Sequence changes in a nanobody designed against a CDI immunity protein

The target is a CDI immunity protein domain-containing protein from Pseudomonadota, possibly a single domain of it: MKNNIFLNLNKKSINNNHFVISIFFETIYQFETKDTLLECFKNITTTGHFGVIGAQYEKIDATRWIGDYEEVNGFEYIDKAPSIYFSVGDDFNPEELIIPINLAYHYFNIAISDFLIAHPEYQKKCKEIQKTYSQTNCSLHET

The starting binder is a 113-residue nanobody: EVQLVESGGGVVQPGGSLRLSCVASRIIDLLLMTAWYRQTPGNQRDWLATIYIFGTTRYADSVKGRFTVSRDNAKNTVYLQMNSLRPEDTALYYCRDSLNNYWGQGTLVTVSS

A model of the two together, with the target as the first chain:
């Protein structure tokens, strides 16, 4: 059993009642390779989806039928902002969450920083990935 | 060929307590993400509780405050402590390994006067 490295992420996500985010990264870190976790960090700004057993996310395509999401915590965000769906745990009773994509970028930036503290040998890869978070996160000052 | 084995079921009076155990029959994988379910005849299995890798617990509203899920990593065992039992808690109780999609055979709990 690996140590829990996501201390700063967990503090933020739990304080926002987004425990699904905590379980998501804990599951991947515990059961997958570091390279797989790096793909998880990258995919949110490229393909917009990622999945392993017990942890997945998917950007919500506004052109698709959204009835499957209607009971998910955060469903109200779909009509307000570009959003992303998270699912963790077993397929019989997963924990699910929808959040705005810009909030997900914020969580991912904290998570990758926690990972870098624990694994400083990944500094170049992590910094490259973190640049994509700021490049895709359009601020209000830029509108 | 890994099987999950539930134990600790039995007959108990209303208001009583039982502790169920869930263990893998072969000790290759740790029970790090485990859920408890129960089933009555003719119904679907109802989710009760889940314990996640680092000890976060989640409960169905019907058992919150009465049931507690816990894990002993040294014994590779997950427990369900059931307090203040009611006749409607009578069911076959299953544990499930959420990562490997594996079920136990069930342990019967009967709550009756």
């Amino acid at each position: 059993m690996k140590n829990n490295i996501f201390l700063n992420l967990n503090k933020k996500s739990i304080n926002n009642n987004h425990f699904v985010i905590s379980i998501f990264f804990e599951t991947i870190y515990q059961f997958e390779t570091k390279d797989t976790l790096l793909e998880c960090f990258k995919n949110i700004t490229t393909t917009g989806h990622f999945g392993v057993i017990g942890a997945q996310y998917e950007k919500i395509d506004a052109t698709r039928w959204i009835g499957d999401y209607e009971e998910v915590n955060g469903f109200e965000y779909i009509d307000k902002a570009p959003s992303i769906y998270f699912s963790v745990g077993d397929d019989f009773n997963p924990e699910e969450l929808i959040i705005p994509i810009n909030l997900a970028y914020h969580y991912f930036n904290i998570a990758i920083s926690d990972f870098l503290i624990a694994h400083p040998e990944y500094q170049k890869k992590c910094k490259e990935i973190q640049k994509t978070y700021s490049q895709t996160n359009c601020s209000l000052h830029e509108t | 060929e890994v099987q999950l084995v539930e134990s600790g079921g039995g007959v108990v009076q209303p208001g009583g307590s039982l502790r169920l155990s869930c263990v893998a029959s072969r000790i290759i994988d740790l029970l790090l993400m485990t859920a408890w379910y129960r089933q009555t005849p003719g119904n679907q299995r109802d989710w009760l509780a889940t314990i996640y890798i680092f000890g976060t617990t989640r409960y169905a509203d019907s058992v919150k405050g009465r049931f507690t899920v816990s894990r002993d990593n040294a014994k590779n065992t997950v427990y369900l402590q059931m307090n203040s039992l009611r006749p409607e808690d009578t069911a076959l109780y299953y544990c499930r390994d959420s990562l490997n999609n594996y079920w136990g055979q069930g342990t019967l709990v009967t709550v009756s006067s």

The site combines a helical surface (target Phe19, Ile23, Glu26, Thr27, Gln30 and Phe31), the target's N-terminus and an acidic stretch from Gly89 to Glu95. Numbering is sequential along each chain and follows no antibody scheme. All structures and binding effects are computed, not measured. Each round modifies the working design, the best so far, which is initially the starting nanobody.

Round 1. Arg58Tyr replaces a CDR2 arginine that lies against target Phe19 and forms a salt bridge with Glu95. Its predicted effect is to reduce binding sharply. No reliable pose emerges. Tyrosine could still meet a phenyl ring but cannot supply a positive charge, so the lost salt bridge is a likely cause.

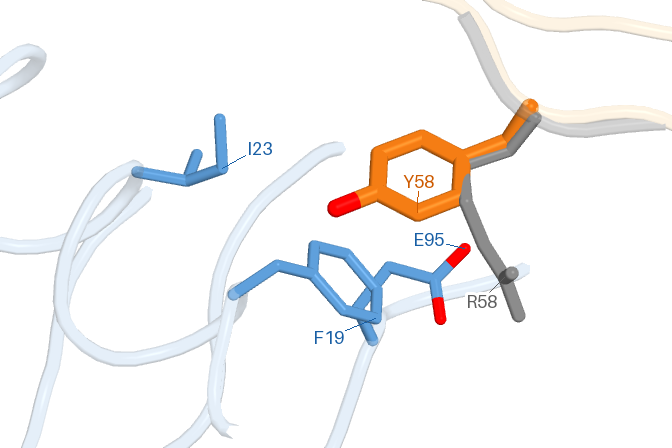
Arg58Tyr overlaid on the earlier pose, with the old side chain gray, the new one orange and target Phe19, Ile23 and Glu95 blue. Dashes in these pictures mark polar contacts in a single prediction; only those that persist from model to model count as bonds in the text.

Round 2. Phe54Leu and Arg58Lys both alter CDR2, where Phe54 contacts target Met1, Asn3, Asn4 and Glu26, and Arg58 pairs with target Glu95. With these changes, modelled binding appears greatly diminished. The nanobody cannot be placed with confidence. Keeping hydrophobicity and charge is apparently not enough, though either change could be responsible.

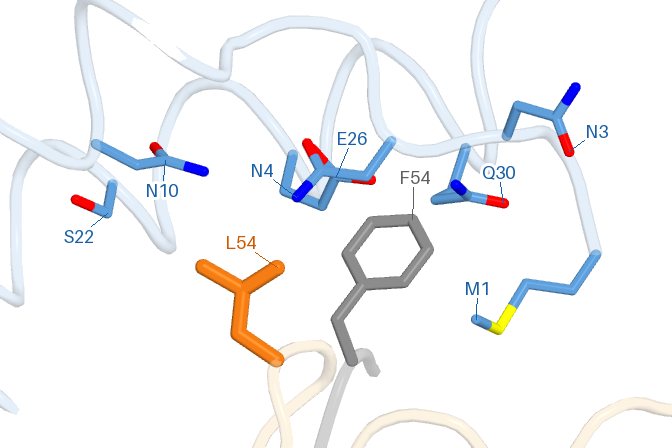
Phe54Leu with target Met1, Asn3, Asn4, Ser22 and Glu26.

Round 3. Ala35His, Tyr52Ile, Phe54Leu and Asn101Arg span all three CDRs. Tyr52 rests on target Ile23 and Phe54 on the N-terminus, while Ala35 and Asn101 graze target Asp90 and Asp91, respectively. The variant's predicted grip is far looser than before. Its pose is uncertain; removing both aromatic rings may leave CDR2 too little packing surface.

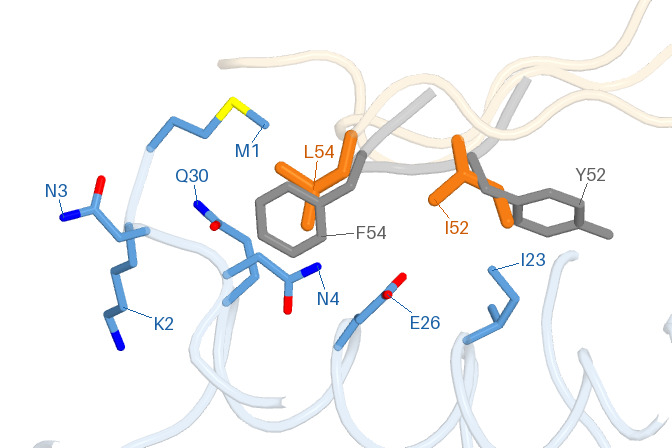
Phe54Leu and Tyr52Ile overlaid on the earlier pose, with target Met1, Asn4, Ile23 and Glu26.

Round 4. Tyr52Trp and Thr56Gly replace two CDR2 residues that touch target Ile23. The variant shows reduced binding in the prediction. The nanobody sits differently: Trp52 contacts target Ile23, Thr27 and Phe31 and hydrogen-bonds to Thr27, while Gly56 only brushes target Asp90. The larger ring, the more flexible glycine or both may unsettle the original fit.

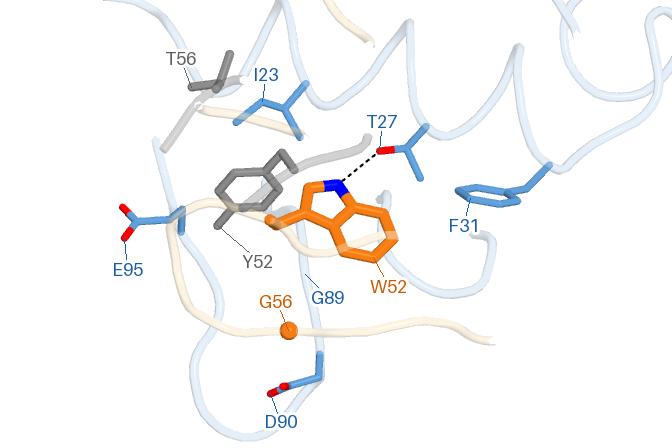
Tyr52Trp and Thr56Gly with target Ile23, Thr27, Phe31 and Asp90.

Round 5. Leu32Met alters a CDR1 residue lying against target Met1, Gln30 and Phe31, and Tyr52Arg replaces the ring on target Ile23. Their computed effect is to weaken binding severely. No dependable complex results. A charge beside nonpolar Ile23 is a plausible cost, but the methionine may also contribute.

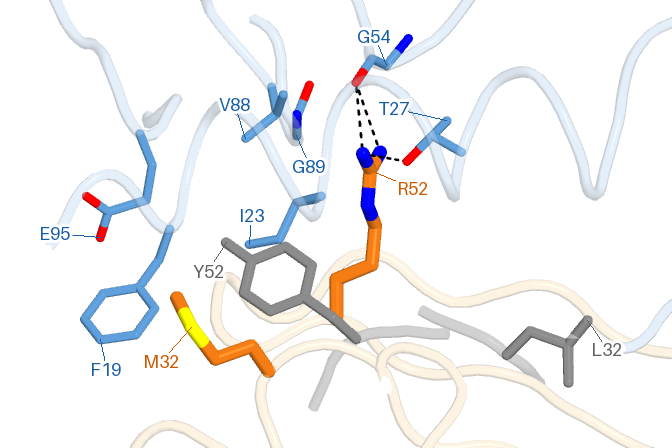
Tyr52Arg and Leu32Met with target Phe19, Ile23, Thr27 and Glu95.

Round 6. Ile53His, Arg58Tyr, Ser98Met and Asn101Lys alter CDR2 and CDR3. Binder Ile53 contacts target Thr27, Gln30 and Phe31; the others respectively pair with target Glu95, hydrogen-bond to Asp90 and skim Asp91. In their presence, predicted binding appears much diminished. The pose is unresolved, and Arg58Tyr, damaging alone, could suffice to explain the loss.

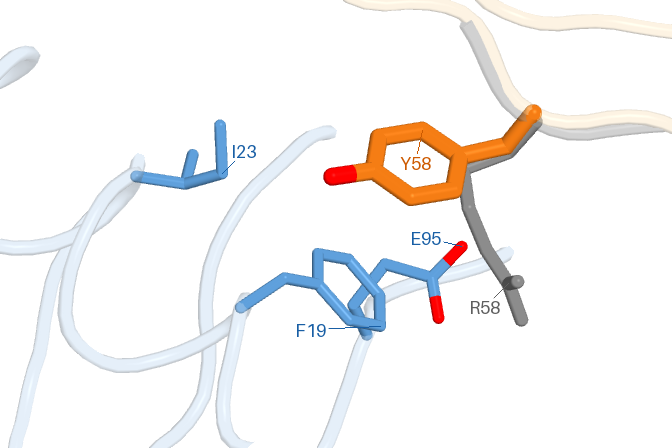
Arg58Tyr overlaid on the earlier pose, with target Phe19, Ile23 and Glu95.

Round 7. Phe54Leu alone replaces the ring lying between the target's N-terminus and Glu26. The modelled grip is looser than before. No pose is well defined, but the smaller leucine probably fills this space less well in the starting sequence.

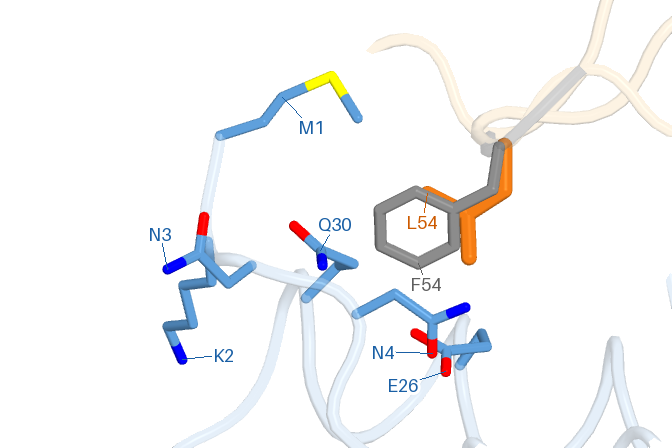
Phe54Leu with target Met1, Lys2, Asn3, Asn4 and Glu26.

Round 8. Arg58Asn puts a short, neutral amide in place of the partner of target Phe19 and Glu95. The variant shows greatly reduced predicted binding. Its placement is unreliable. Since aromatic and small polar replacements both fare badly, this position probably needs arginine's charge and reach.

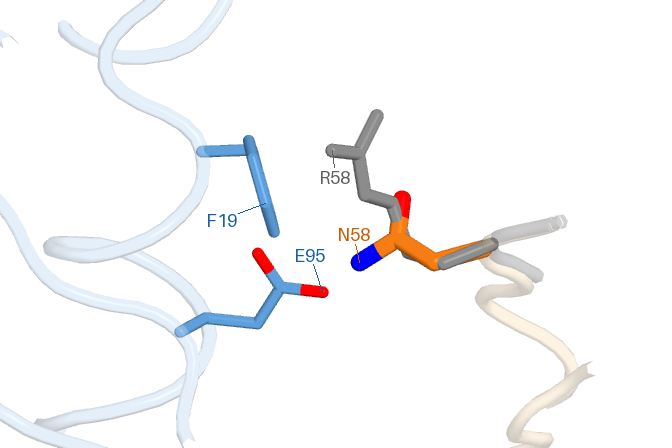
Arg58Asn overlaid on the earlier pose, with target Phe19 and Glu95.

Round 9. Leu32Gln and Ile53Gln replace binder residues on target Gln30 and Phe31, while Met33His and Ser98Tyr replace those on target Gly89 and Asp90. Together they are predicted to cut binding steeply. No credible pose is found. Polar amides may suit Phe31 poorly and tyrosine may crowd Asp90, but these effects cannot be separated.

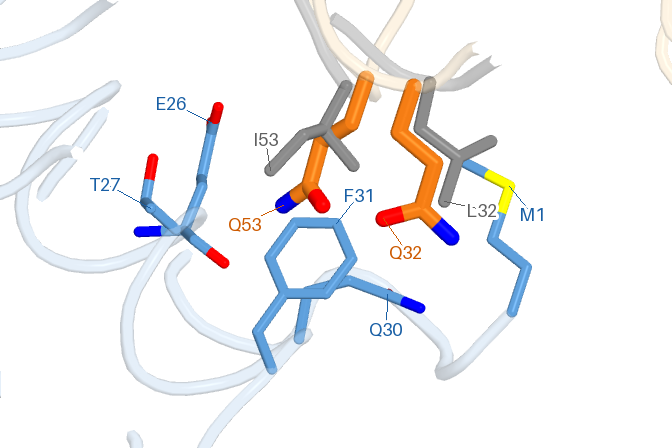
Ile53Gln and Leu32Gln overlaid on the earlier pose, with target Met1, Thr27, Gln30 and Phe31.

Round 10. Leu30Pro changes a CDR1 residue that has no persistent contact with the target. With proline present, modelled binding appears enhanced, and the variant becomes the working design. Pro30 makes no lasting contact here either, so contacts do not explain the gain. Its restricted backbone may steady the loop.

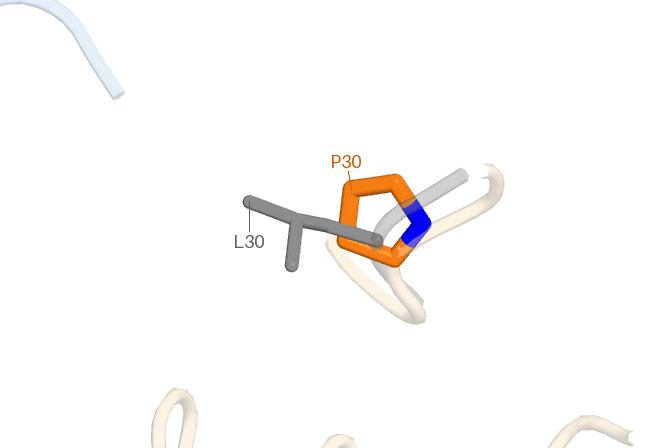
Leu30Pro, with no target residue near enough to draw.

Round 11. Phe54Leu and Ser98Ile replace the ring on the target's N-terminus and Glu26 and the hydroxyl bonded to target Asp90. The predicted grip is tighter than before, and both changes are kept. Leu54 meets target Ser22 and Glu26, and Ile98 covers target Gly89 and Asp90. Binder Tyr52 gains target Glu95, while binder Ile53 trades target Thr27 and Phe31 for Ile23 and Glu26. Because Phe54Leu alone is unfavorable in round 7, Ile98 packing may drive the gain, although leucine could behave differently alongside Pro30 and Ile98.

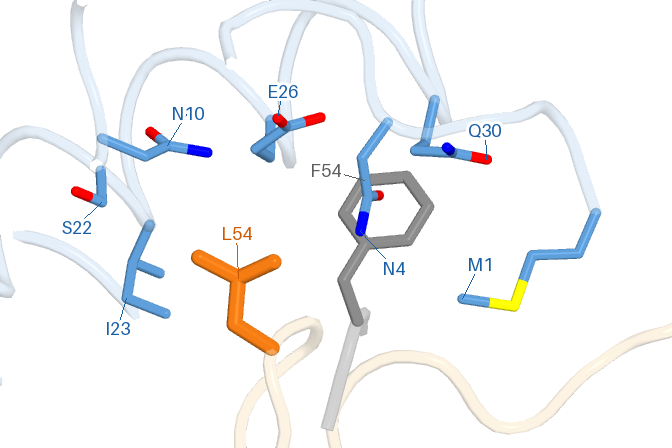
Phe54Leu with target Met1, Asn4, Ser22, Ile23 and Glu26.

Round 12. Asn100Met replaces a CDR3 residue that leans on target Phe31. The variant shows much weaker computed binding and is set aside. Met100 has no stable partner on the target. Losing the Phe31 contact may explain this, and added hydrophobicity evidently does not guarantee packing.

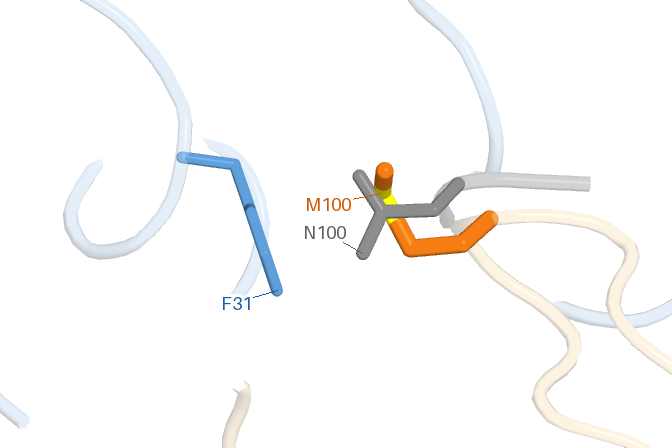
Asn100Met with target Phe31.

Round 13. Thr56Tyr enlarges a CDR2 residue that now scarcely reaches target Phe19 and Ile23. Its predicted effect is to boost binding, and it joins the working design. Tyr56 lies against both residues, although binder Arg96 loses its salt bridge to target Asp91. The ring probably covers a hydrophobic patch that threonine leaves partly exposed.

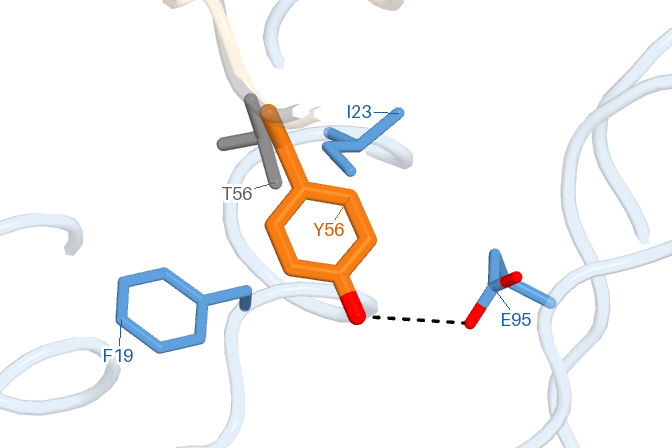
Thr56Tyr with target Phe19, Ile23 and Glu95.

Round 14. Leu32His and Tyr52Asn replace the leucine on target Met1, Gln30 and Phe31 and the tyrosine now spanning target Ile23, Val88, Gly89 and Glu95. In their presence, modelled binding appears severely diminished, so neither is retained. No trustworthy pose remains. Both changes bring more polar groups to largely nonpolar contacts, which probably weakens packing.

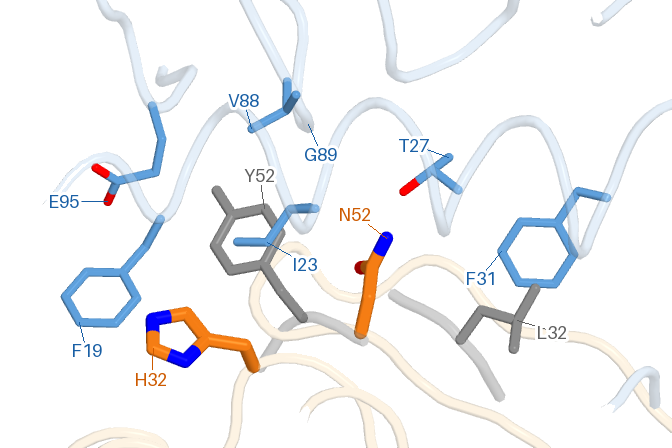
Tyr52Asn and Leu32His with target Ile23, Phe31, Val88, Gly89 and Glu95.

Round 15. Ile53Pro alters the CDR2 residue touching target Ile23, Glu26 and Gln30, and Asn101Gln lengthens a CDR3 residue with no consistent contact. The computed grip is tighter than before, and both are carried forward. Pro53 keeps only target Glu26, while Gln101 reaches the target's own Ile53. A stiffer CDR2 or glutamine's extra reach may outweigh the lost packing.

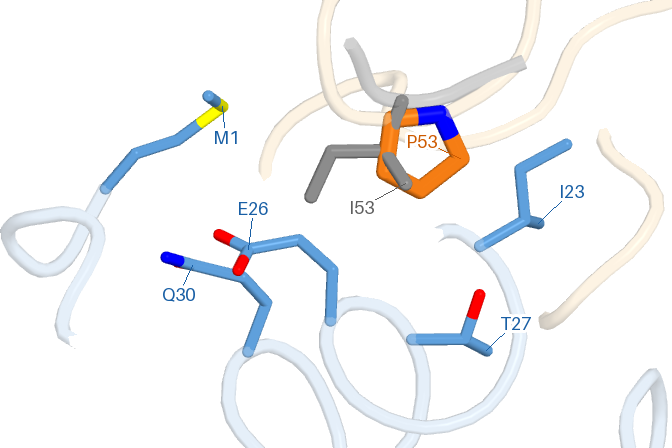
Ile53Pro with target Ile23, Glu26, Thr27 and Gln30.

Round 16. Asp29Gly, Met33Gln, Gly55Asp and Asn100Arg are made together. Met33 in CDR1 touches target Thr27 and Gly89, Asn100 touches target Phe31, and Asp29 (CDR1) and Gly55 (CDR2) lack regular partners. The variant shows improved predicted binding and becomes the working design. Gln33 hydrogen-bonds to target Thr27 and the backbones of Gly54 and Gly89. Arg100 retains target Phe31, Tyr52 settles against target Gly89, and binder positions 29 and 55 stay unengaged. The new hydrogen bonds are a plausible explanation, but no change is tested alone.

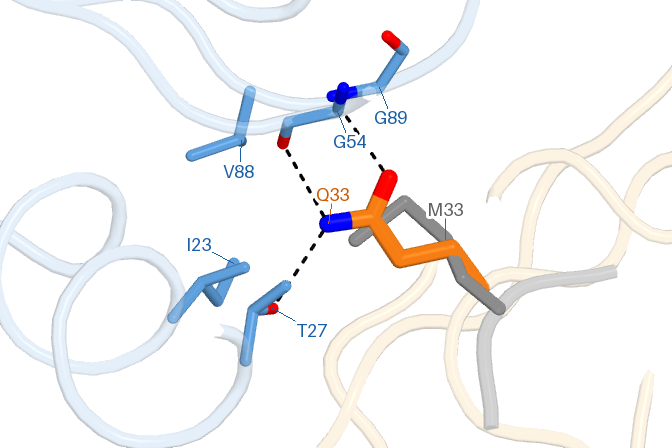
Met33Gln with target Thr27, Gly54 and Gly89.

Round 17. Tyr52Trp enlarges the ring on target Ile23, Val88, Gly89 and Glu95, and Leu99Met replaces a CDR3 leucine on target Thr27 and Phe31. Their modelled effect is to reduce binding, and neither is kept. Both positions retain their partners, while Met99, Gln33 and Tyr56 add packing against target Ile53, Gly54 and Glu95, respectively. The contacts do not account for the decline. Tryptophan also accompanies a loss in round 4, again with another change.

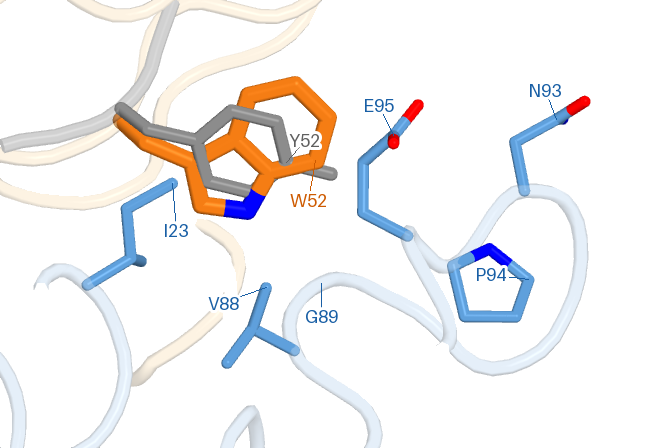
Tyr52Trp with target Ile23, Val88, Gly89 and Glu95.

The best design overall comes from round 16 and is predicted to bind far better than the start. It carries Asp29Gly, Leu30Pro, Met33Gln, Ile53Pro, Phe54Leu, Gly55Asp, Thr56Tyr, Ser98Ile, Asn100Arg and Asn101Gln, and its interface is modelled with confidence.

Its sequence is: EVQLVESGGGVVQPGGSLRLSCVASRIIGPLLQTAWYRQTPGNQRDWLATIYPLDYTRYADSVKGRFTVSRDNAKNTVYLQMNSLRPEDTALYYCRDILRQYWGQGTLVTVSS

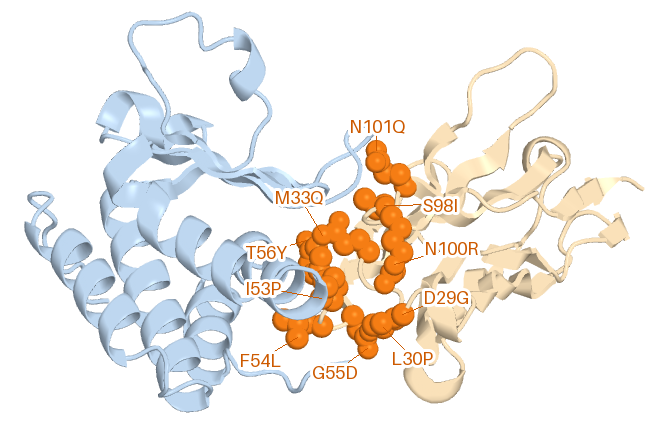
The final complex, with the target pale blue, the binder pale orange and side chains that differ from the start as orange spheres.

The predictions favor a binder that covers the target's nonpolar helical surface and pairs with its acidic stretch. On the helical side, this means tyrosines at binder positions 52 and 56 over target Ile23 and Phe19, and leucines at 32 and 99 around target Phe31, supported by a residue at 100 that keeps touching that ring. On the acidic side, binder Arg58 pairs with target Glu95, and binder Arg96 and Tyr37 hold target Asp90. Proline at binder position 30 helps on its own. Glutamine at 33 for hydrogen bonding, proline at 53, isoleucine at 98 for packing and glutamine at 101 for reach are favored only as parts of combinations.

The predictions argue most directly against neutral replacements for binder Arg58 and against methionine at 100. Less certainly, because the evidence comes from combined changes, they disfavor polar residues at 32 and exchanging Tyr52 for a smaller, charged or bulkier side chain.